User: The target is single-stranded DNA-binding protein from Pseudomonadota: MGLNKFLFTGNLTRDAEIASTTGDRARALIRLAVNDVWTDEQGQRHERANFFNITVWGSDAENAAKYLGKGSLIFVEGRLASTEWEKDGEKRYGTDLVATQIQYVDTKKPGSDNA

The starting antibody Fv is: VH: QVQLQQSDAELVKPGASVKISCKASGYPFDLFYIHWAKQKPEQGLEWIGYINPKDGETKYNEKFKGKATLTADKSSSTAYMQLNSLTSEDSAVYFCKRSIIPHWGQGTTLTVSS VL: DIQMTQSPASLSVSVGETVTITCRASENIKYLLAWYQQKQGKSPQLLVYAANLLRDGVPSRFSGSGSGTQYSLKINSLQSEDFGSYYCQHFSLSSLTFGGGTRLEIK

This is the structural model for those sequences.
């Protein structure tokens, strides 16, 4: 058995949205900005935002879509899942980031900045 | 509007127990952990522990195991902290807070005196 | 468990001065640090999270910095309303640790 875990803290770049319902389970997407900060050899501070799409299932998906708007701050842990599919006879590969636990830290209601 | 309304100040005798309440409103109570902290006069803040209202999971700072018991009632959106076997060292202001940042209750002053 | 050492414990300064408060962690805390201001008789109020991200509504004279084990809160051009106590707080998914606090007194 391997170790498969990610841990992120960051802010949503858009409202969380229900993406689909597969079978009996809701699915939502969270787009999260996670900042890297470092200091180079000259002592200058640098910052880079990384943007991740995180998949959330079930009641967590419904709650995220209901309560997590753009700018909400969360802690999320989860696992990476490889995906593959075929398009035009070619295999395609991707990586899903699947949340297993979300801690809501500071939330903004969906739609509050989009009016 | 997020609010954490704590119960009133308590004056109690050594050896007694007290139960401090923290009533939450303005947000989905069971989606956020509730943390508790202690602040003695002229001293810093100490983390006591947390409860996850969704399932009742708790974690305690080792210093407070046996002293504090955390519970939550989803139907009333209220978290509770019971402090047992009180001594003068337990006299402090106690805060509840929603998650790790930023919302705090107003504090509950506990005075233990003979 | 992570220990947070905050310094100085108290500071007496004049309006207009620049103040720096520091917190040192016992291990690398990877920017998982917040700064709070607490007025007498009030609950703490968040100033900075993730080491350097100002909360909305906090004046720009406040700034957070640091990495690894050492973090700082800087207040430029101190105002009379900045009097009070300041705390750093390390946070993780499962625990909190506070620094010992800094009492900022206006001369």

Model: All structures and shifts in binding here are computed from modelled interfaces, with none measured.

User: Number each chain sequentially, with H: for heavy, L: for light and no prefix for the target. What do H:F32M, L:L53A and L:F91H do in the first round?

Model: Predicted affinity falls sharply. In the starting design, H:F32 in CDR-H1 rests against Y104 and T107, L:F91 in CDR-L3 meets F75, and L:L53 in CDR-L2 has no stable contact. The variant cannot be placed reliably. Disturbed aromatic packing is a plausible cause, but no single change can be blamed. The starting design remains the template.

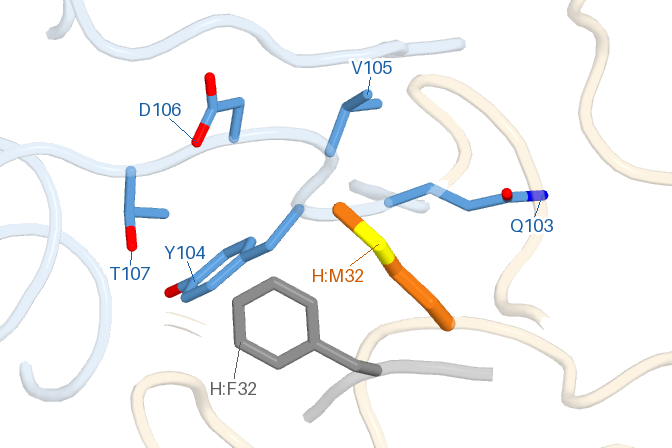
H:F32M is overlaid on the earlier pose near Y104 and T107, with the old side chain gray, the new one orange and target residues blue. In every panel, a dashed line is a polar contact in that particular model; the text counts only contacts that most of the models share.

User: What about H:L31K alone?

Model: It brings a large fall in predicted affinity. This CDR-H1 leucine lies against N63 and Y67 on a target helix and Y104 on a strand. Lysine's contacts are uncertain, but its charge probably sits poorly between the tyrosines.

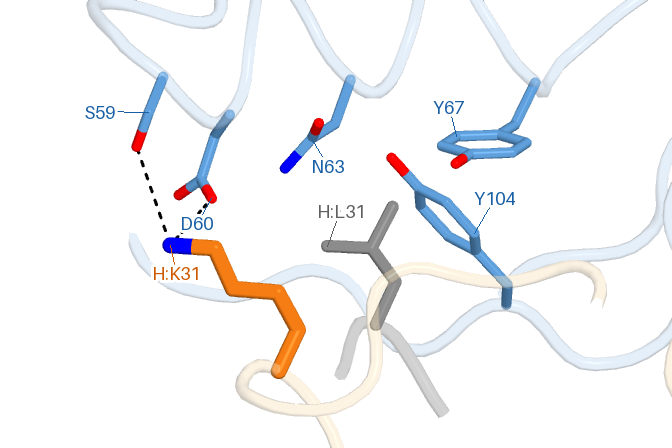
H:L31K is shown with N63, Y67 and Y104.

User: How do H:F32P, L:F91E and L:L93Y fare together?

Model: Predicted affinity falls steeply, and no dependable pose emerges. These changes alter the contacts with Y104, T107 and F75, including the packing of L:L93 in CDR-L3 against the target's L7 and F75. Proline might distort its loop, and glutamate brings charge to a nonpolar patch. The tyrosine's own effect is unknown.

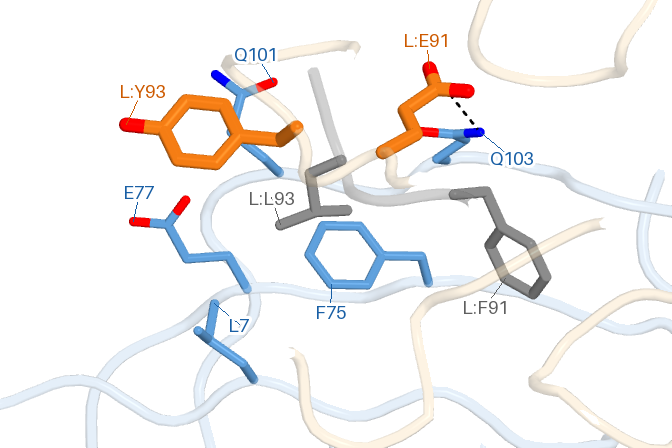
L:L93Y and L:F91E appear near the target's L7, F75 and E77.

User: And H:Y33F with L:S92R?

Model: Predicted affinity falls far below the template's. H:Y33 in CDR-H1 hydrogen-bonds to Q101 and leans on Q103, while L:S92 in CDR-L3 only grazes F75. The pair removes a hydroxyl from one site and adds bulk and charge at the other. With the new geometry unresolved, either could be responsible.

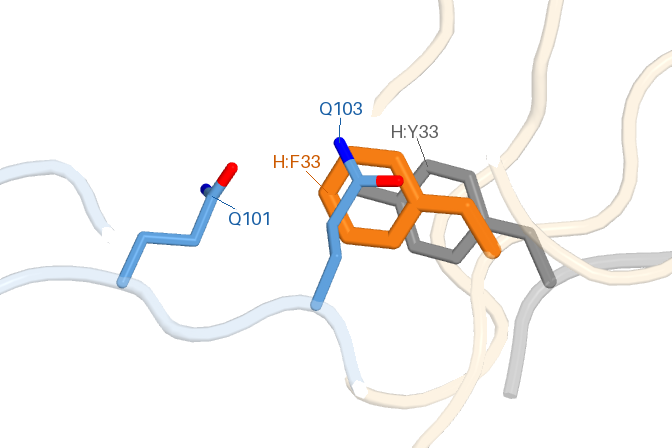
H:Y33F is drawn beside Q101 and Q103.

User: What happens with L:Y49F?

Model: Predicted affinity falls. This framework tyrosine has no consistent target contact in the template, and the variant's placement is uncertain, so the contacts do not explain the loss.

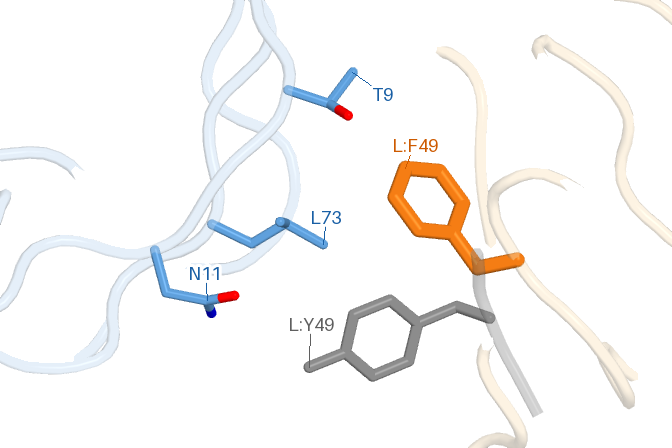
L:Y49F is shown with the target's T9, N11 and L73.

User: What does L:S92Y do?

Model: It sends predicted affinity down sharply. Serine just brushes F75, and the tyrosine variant has no trustworthy pose. There may be too little room here for a large side chain.

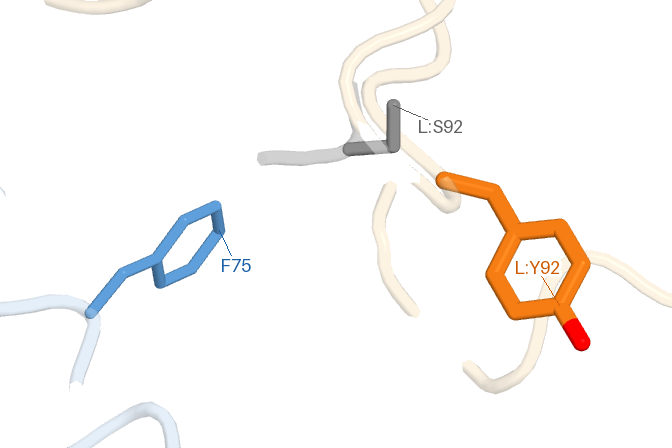
L:S92Y is laid onto the earlier pose beside F75.

User: How about H:P28S, L:Y31I and L:L32V?

Model: Together they cause a steep fall in predicted affinity. H:P28 in CDR-H1 sits against Y67; in CDR-L1, L:Y31 covers V37 and L:L32 skims T9. The smaller replacements may give up some of that packing, though their contacts are unclear and their effects inseparable.

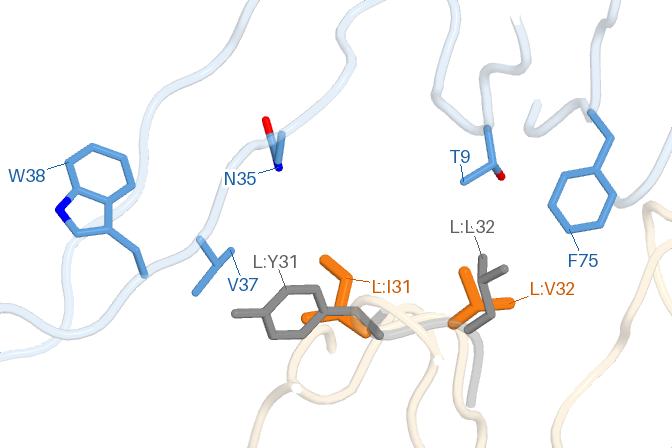
L:Y31I and L:L32V are overlaid on the earlier pose near T9 and V37.

User: What comes of L:L93F?

Model: Predicted affinity rises, and this becomes the template. Phenylalanine keeps leucine's contacts with the target's L7 and F75 and also reaches V76, E77, Q101 and Q103, while its backbone hydrogen-bonds to Q103. Elsewhere, L:S67 gains a hydrogen bond to T39. The broad ring seems to cover these strands more fully than leucine can.

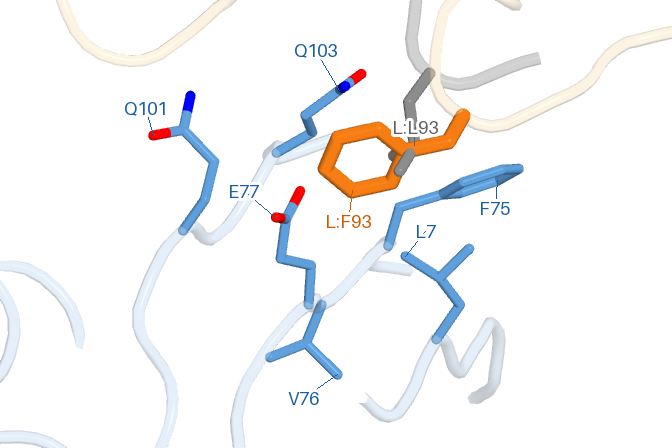
L:L93F is shown among the target's L7, F75, E77, Q101 and Q103.

User: On that template, what do H:F32L, H:S99F and L:S92W do?

Model: Predicted affinity falls heavily. In the template, H:F32 touches Y104, V105 and T107, H:S99 in CDR-H3 hydrogen-bonds to the Y104 backbone, and L:S92 hardly reaches F75. The variant has no clear binding position. Replacing two serines with large rings could crowd the interface, and phenylalanine offers no hydroxyl for hydrogen bonding.

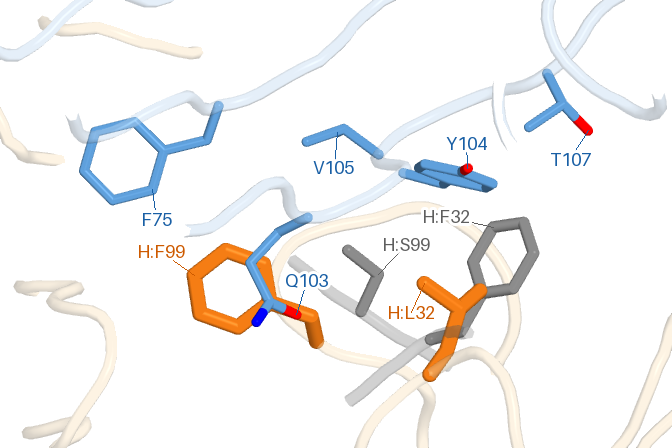
H:F32L and H:S99F appear with Y104, V105 and T107.

User: What about H:Y33Q, H:I100K and H:I101L?

Model: This round raises predicted affinity, and all three changes enter the template. In CDR-H3, H:K100 retains isoleucine's packing against F75 and V105 and adds a hydrogen bond to Q103, while H:L101 stays on V105. H:Q33 loses the bond to Q101 and only brushes Q103. New packing also joins H:S99 to V105 and L:L32 to T9. Lysine may suit its site by pairing a long nonpolar stem with a polar tip, but the credit belongs to the set.

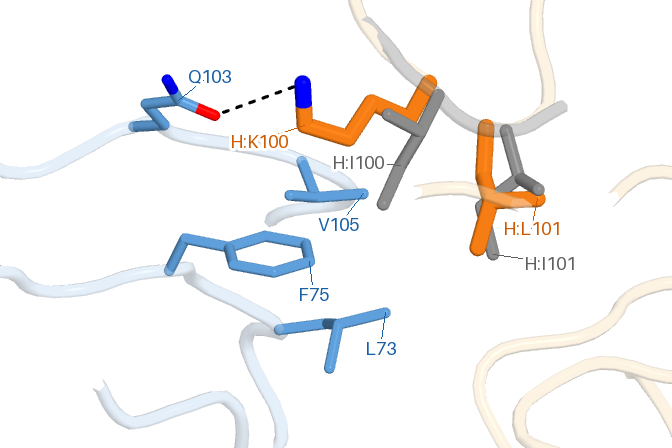
H:I100K and H:I101L are drawn with F75, Q103 and V105.

User: And if H:K100T follows?

Model: Predicted affinity falls a long way. Lysine spans F75, V105 and Q103, whereas threonine's contacts cannot be assigned. Since isoleucine also packs here, threonine probably lacks the reach or nonpolar surface needed.

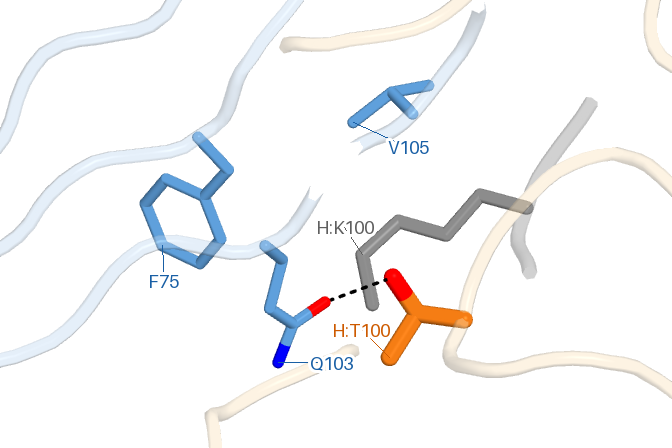
H:K100T is shown beside F75, Q103 and V105.

User: How does L:F93D fare?

Model: The fall in predicted affinity is large. The ring lies across the target's L7, F75, E77 and Q103, and without it the pose is unreliable. Aspartate likely covers too little of this surface and may be repelled by E77.

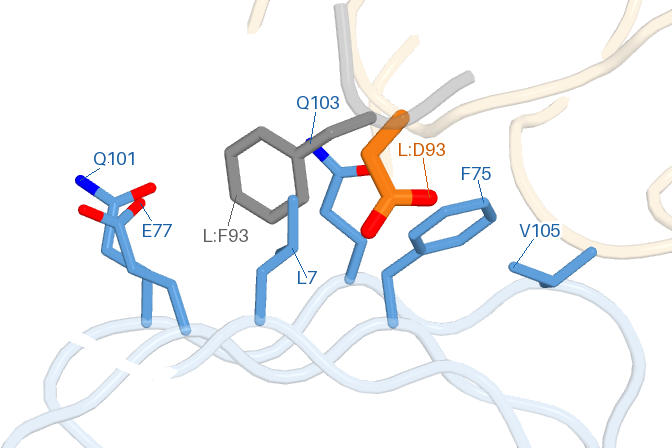
L:F93D is overlaid on the earlier pose near the target's L7, F75 and E77.

User: What is the effect of L:Y31R?

Model: Predicted affinity falls sharply. Tyrosine rests on V37, and where arginine would settle is unclear. A flexible, charged chain may be a poor substitute for a ring against valine, and nearby R45 could repel it.

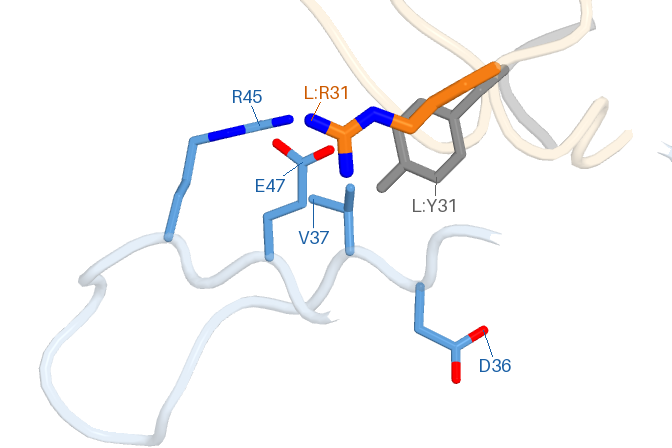
L:Y31R is laid onto the earlier pose near V37 and R45.

User: What about H:L31M with H:S99M?

Model: The pair lowers predicted affinity greatly. H:L31 fits against N63, Y67 and Y104, while H:S99 bonds to the Y104 backbone and touches V105. Neither methionine can be located with confidence. Losing leucine's branched shape or serine's small polar group could account for the drop.

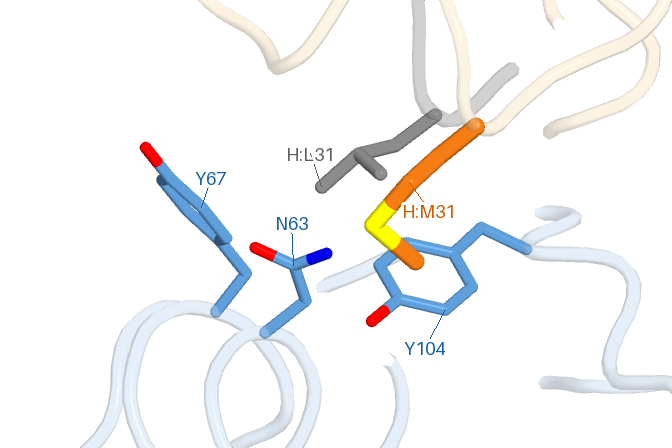
H:L31M is overlaid on the earlier pose with N63, Y67 and Y104.

User: And H:S99E with L:F91L?

Model: Again predicted affinity falls steeply, leaving the new contacts undetermined. Glutamate may be too large for serine's place by the Y104 backbone, and leucine removes an aromatic partner of F75. This round cannot separate the two.

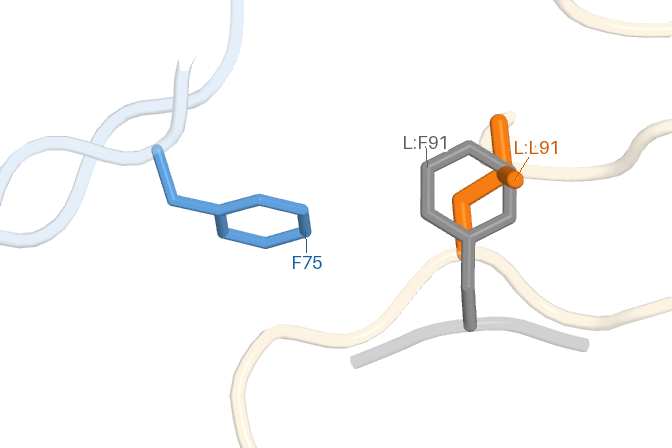
L:F91L is shown on the earlier pose beside F75.

User: What do H:L31G, H:L101F and L:F91Y give?

Model: They give a large fall in predicted affinity, with no convincing pose. Glycine removes the side chain that meets N63, Y67 and Y104, and the other changes enlarge the residues facing V105 and F75. Lost packing or crowding is plausible, but any one change might be harmless alone.

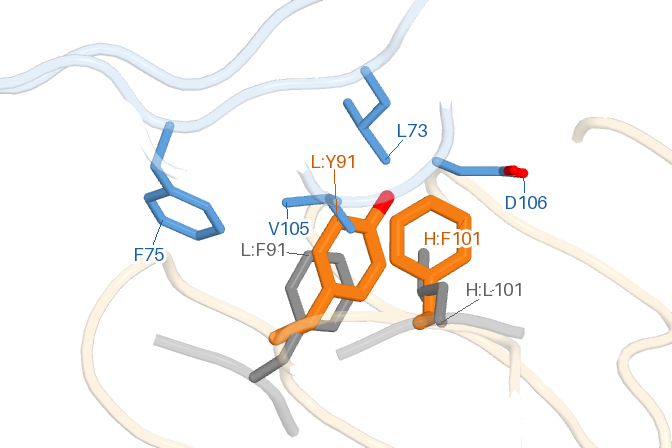
H:L101F and L:F91Y are overlaid on the earlier pose near F75 and V105.

User: How about H:I34M with L:F91Y?

Model: Predicted affinity rises, so both join the template. L:Y91 lies against F75 as phenylalanine does, and neither residue at H:34 in CDR-H1 holds a lasting target contact. H:R98 gains a salt bridge with D106, while L:L32 loses its packing on T9. The benefit may come indirectly from shifted loops and cannot be assigned to either change. Tolerance of tyrosine here suggests that the previous round's loss involves its heavy-chain changes.

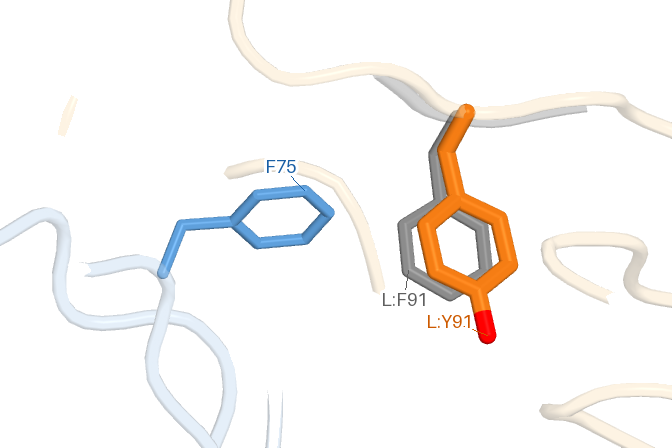
L:F91Y is drawn next to F75.

User: What does H:D30G do?

Model: Predicted affinity holds about level, and the template keeps aspartate. Neither residue at this CDR-H1 position engages the target consistently, which may be why it matters little.

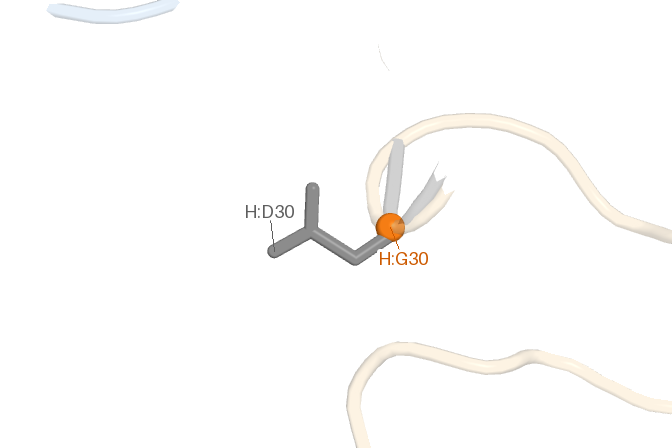
H:D30G is shown with no target residue close enough to draw.

User: Which design comes out best, and what does this target want from a binder?

Model: The best carries H:Y33Q, H:I34M, H:I100K, H:I101L, L:F91Y and L:L93F. Its predicted affinity is far above the starting design's, and its interface is modelled with confidence.

Its sequence is: VH: QVQLQQSDAELVKPGASVKISCKASGYPFDLFQMHWAKQKPEQGLEWIGYINPKDGETKYNEKFKGKATLTADKSSSTAYMQLNSLTSEDSAVYFCKRSKLPHWGQGTTLTVSS VL: DIQMTQSPASLSVSVGETVTITCRASENIKYLLAWYQQKQGKSPQLLVYAANLLRDGVPSRFSGSGSGTQYSLKINSLQSEDFGSYYCQHYSFSSLTFGGGTRLEIK

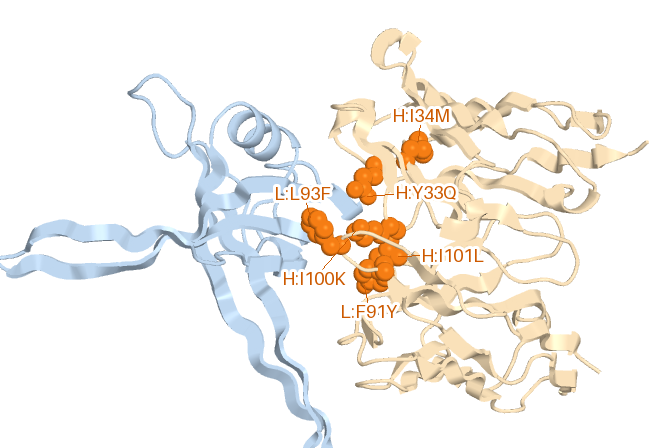
The whole final complex shows the target in pale blue, the binder in pale orange and side chains that differ from the start as orange spheres.

The predictions favor nonpolar cover for the target's strands around L7, F75 and V105. Phenylalanine at L:93 is the one gain traced to a single change. Beside it, they favor phenylalanine or tyrosine at L:91, an aliphatic residue at H:101, and a side chain with ample hydrocarbon at H:100, where lysine also bonds to Q103.

Around that core, they favor keeping leucine at H:31 against Y67 and Y104 and tyrosine at L:31 on V37. Tyrosine is also preferred at L:49, which meets the target's L73 in the best design. H:P28, H:F32 and the small, backbone-bonding H:S99 look worth retaining, though they are only changed alongside other residues. Salt bridges from H:K54 to D60 and H:R98 to D106 add charge pairing.

The predictions argue against lysine at H:31, arginine at L:31 and aspartate at L:93, which all put charge in place of nonpolar packing. They also disfavor threonine at H:100, bulk at L:92 and, less certainly, bulk at H:99.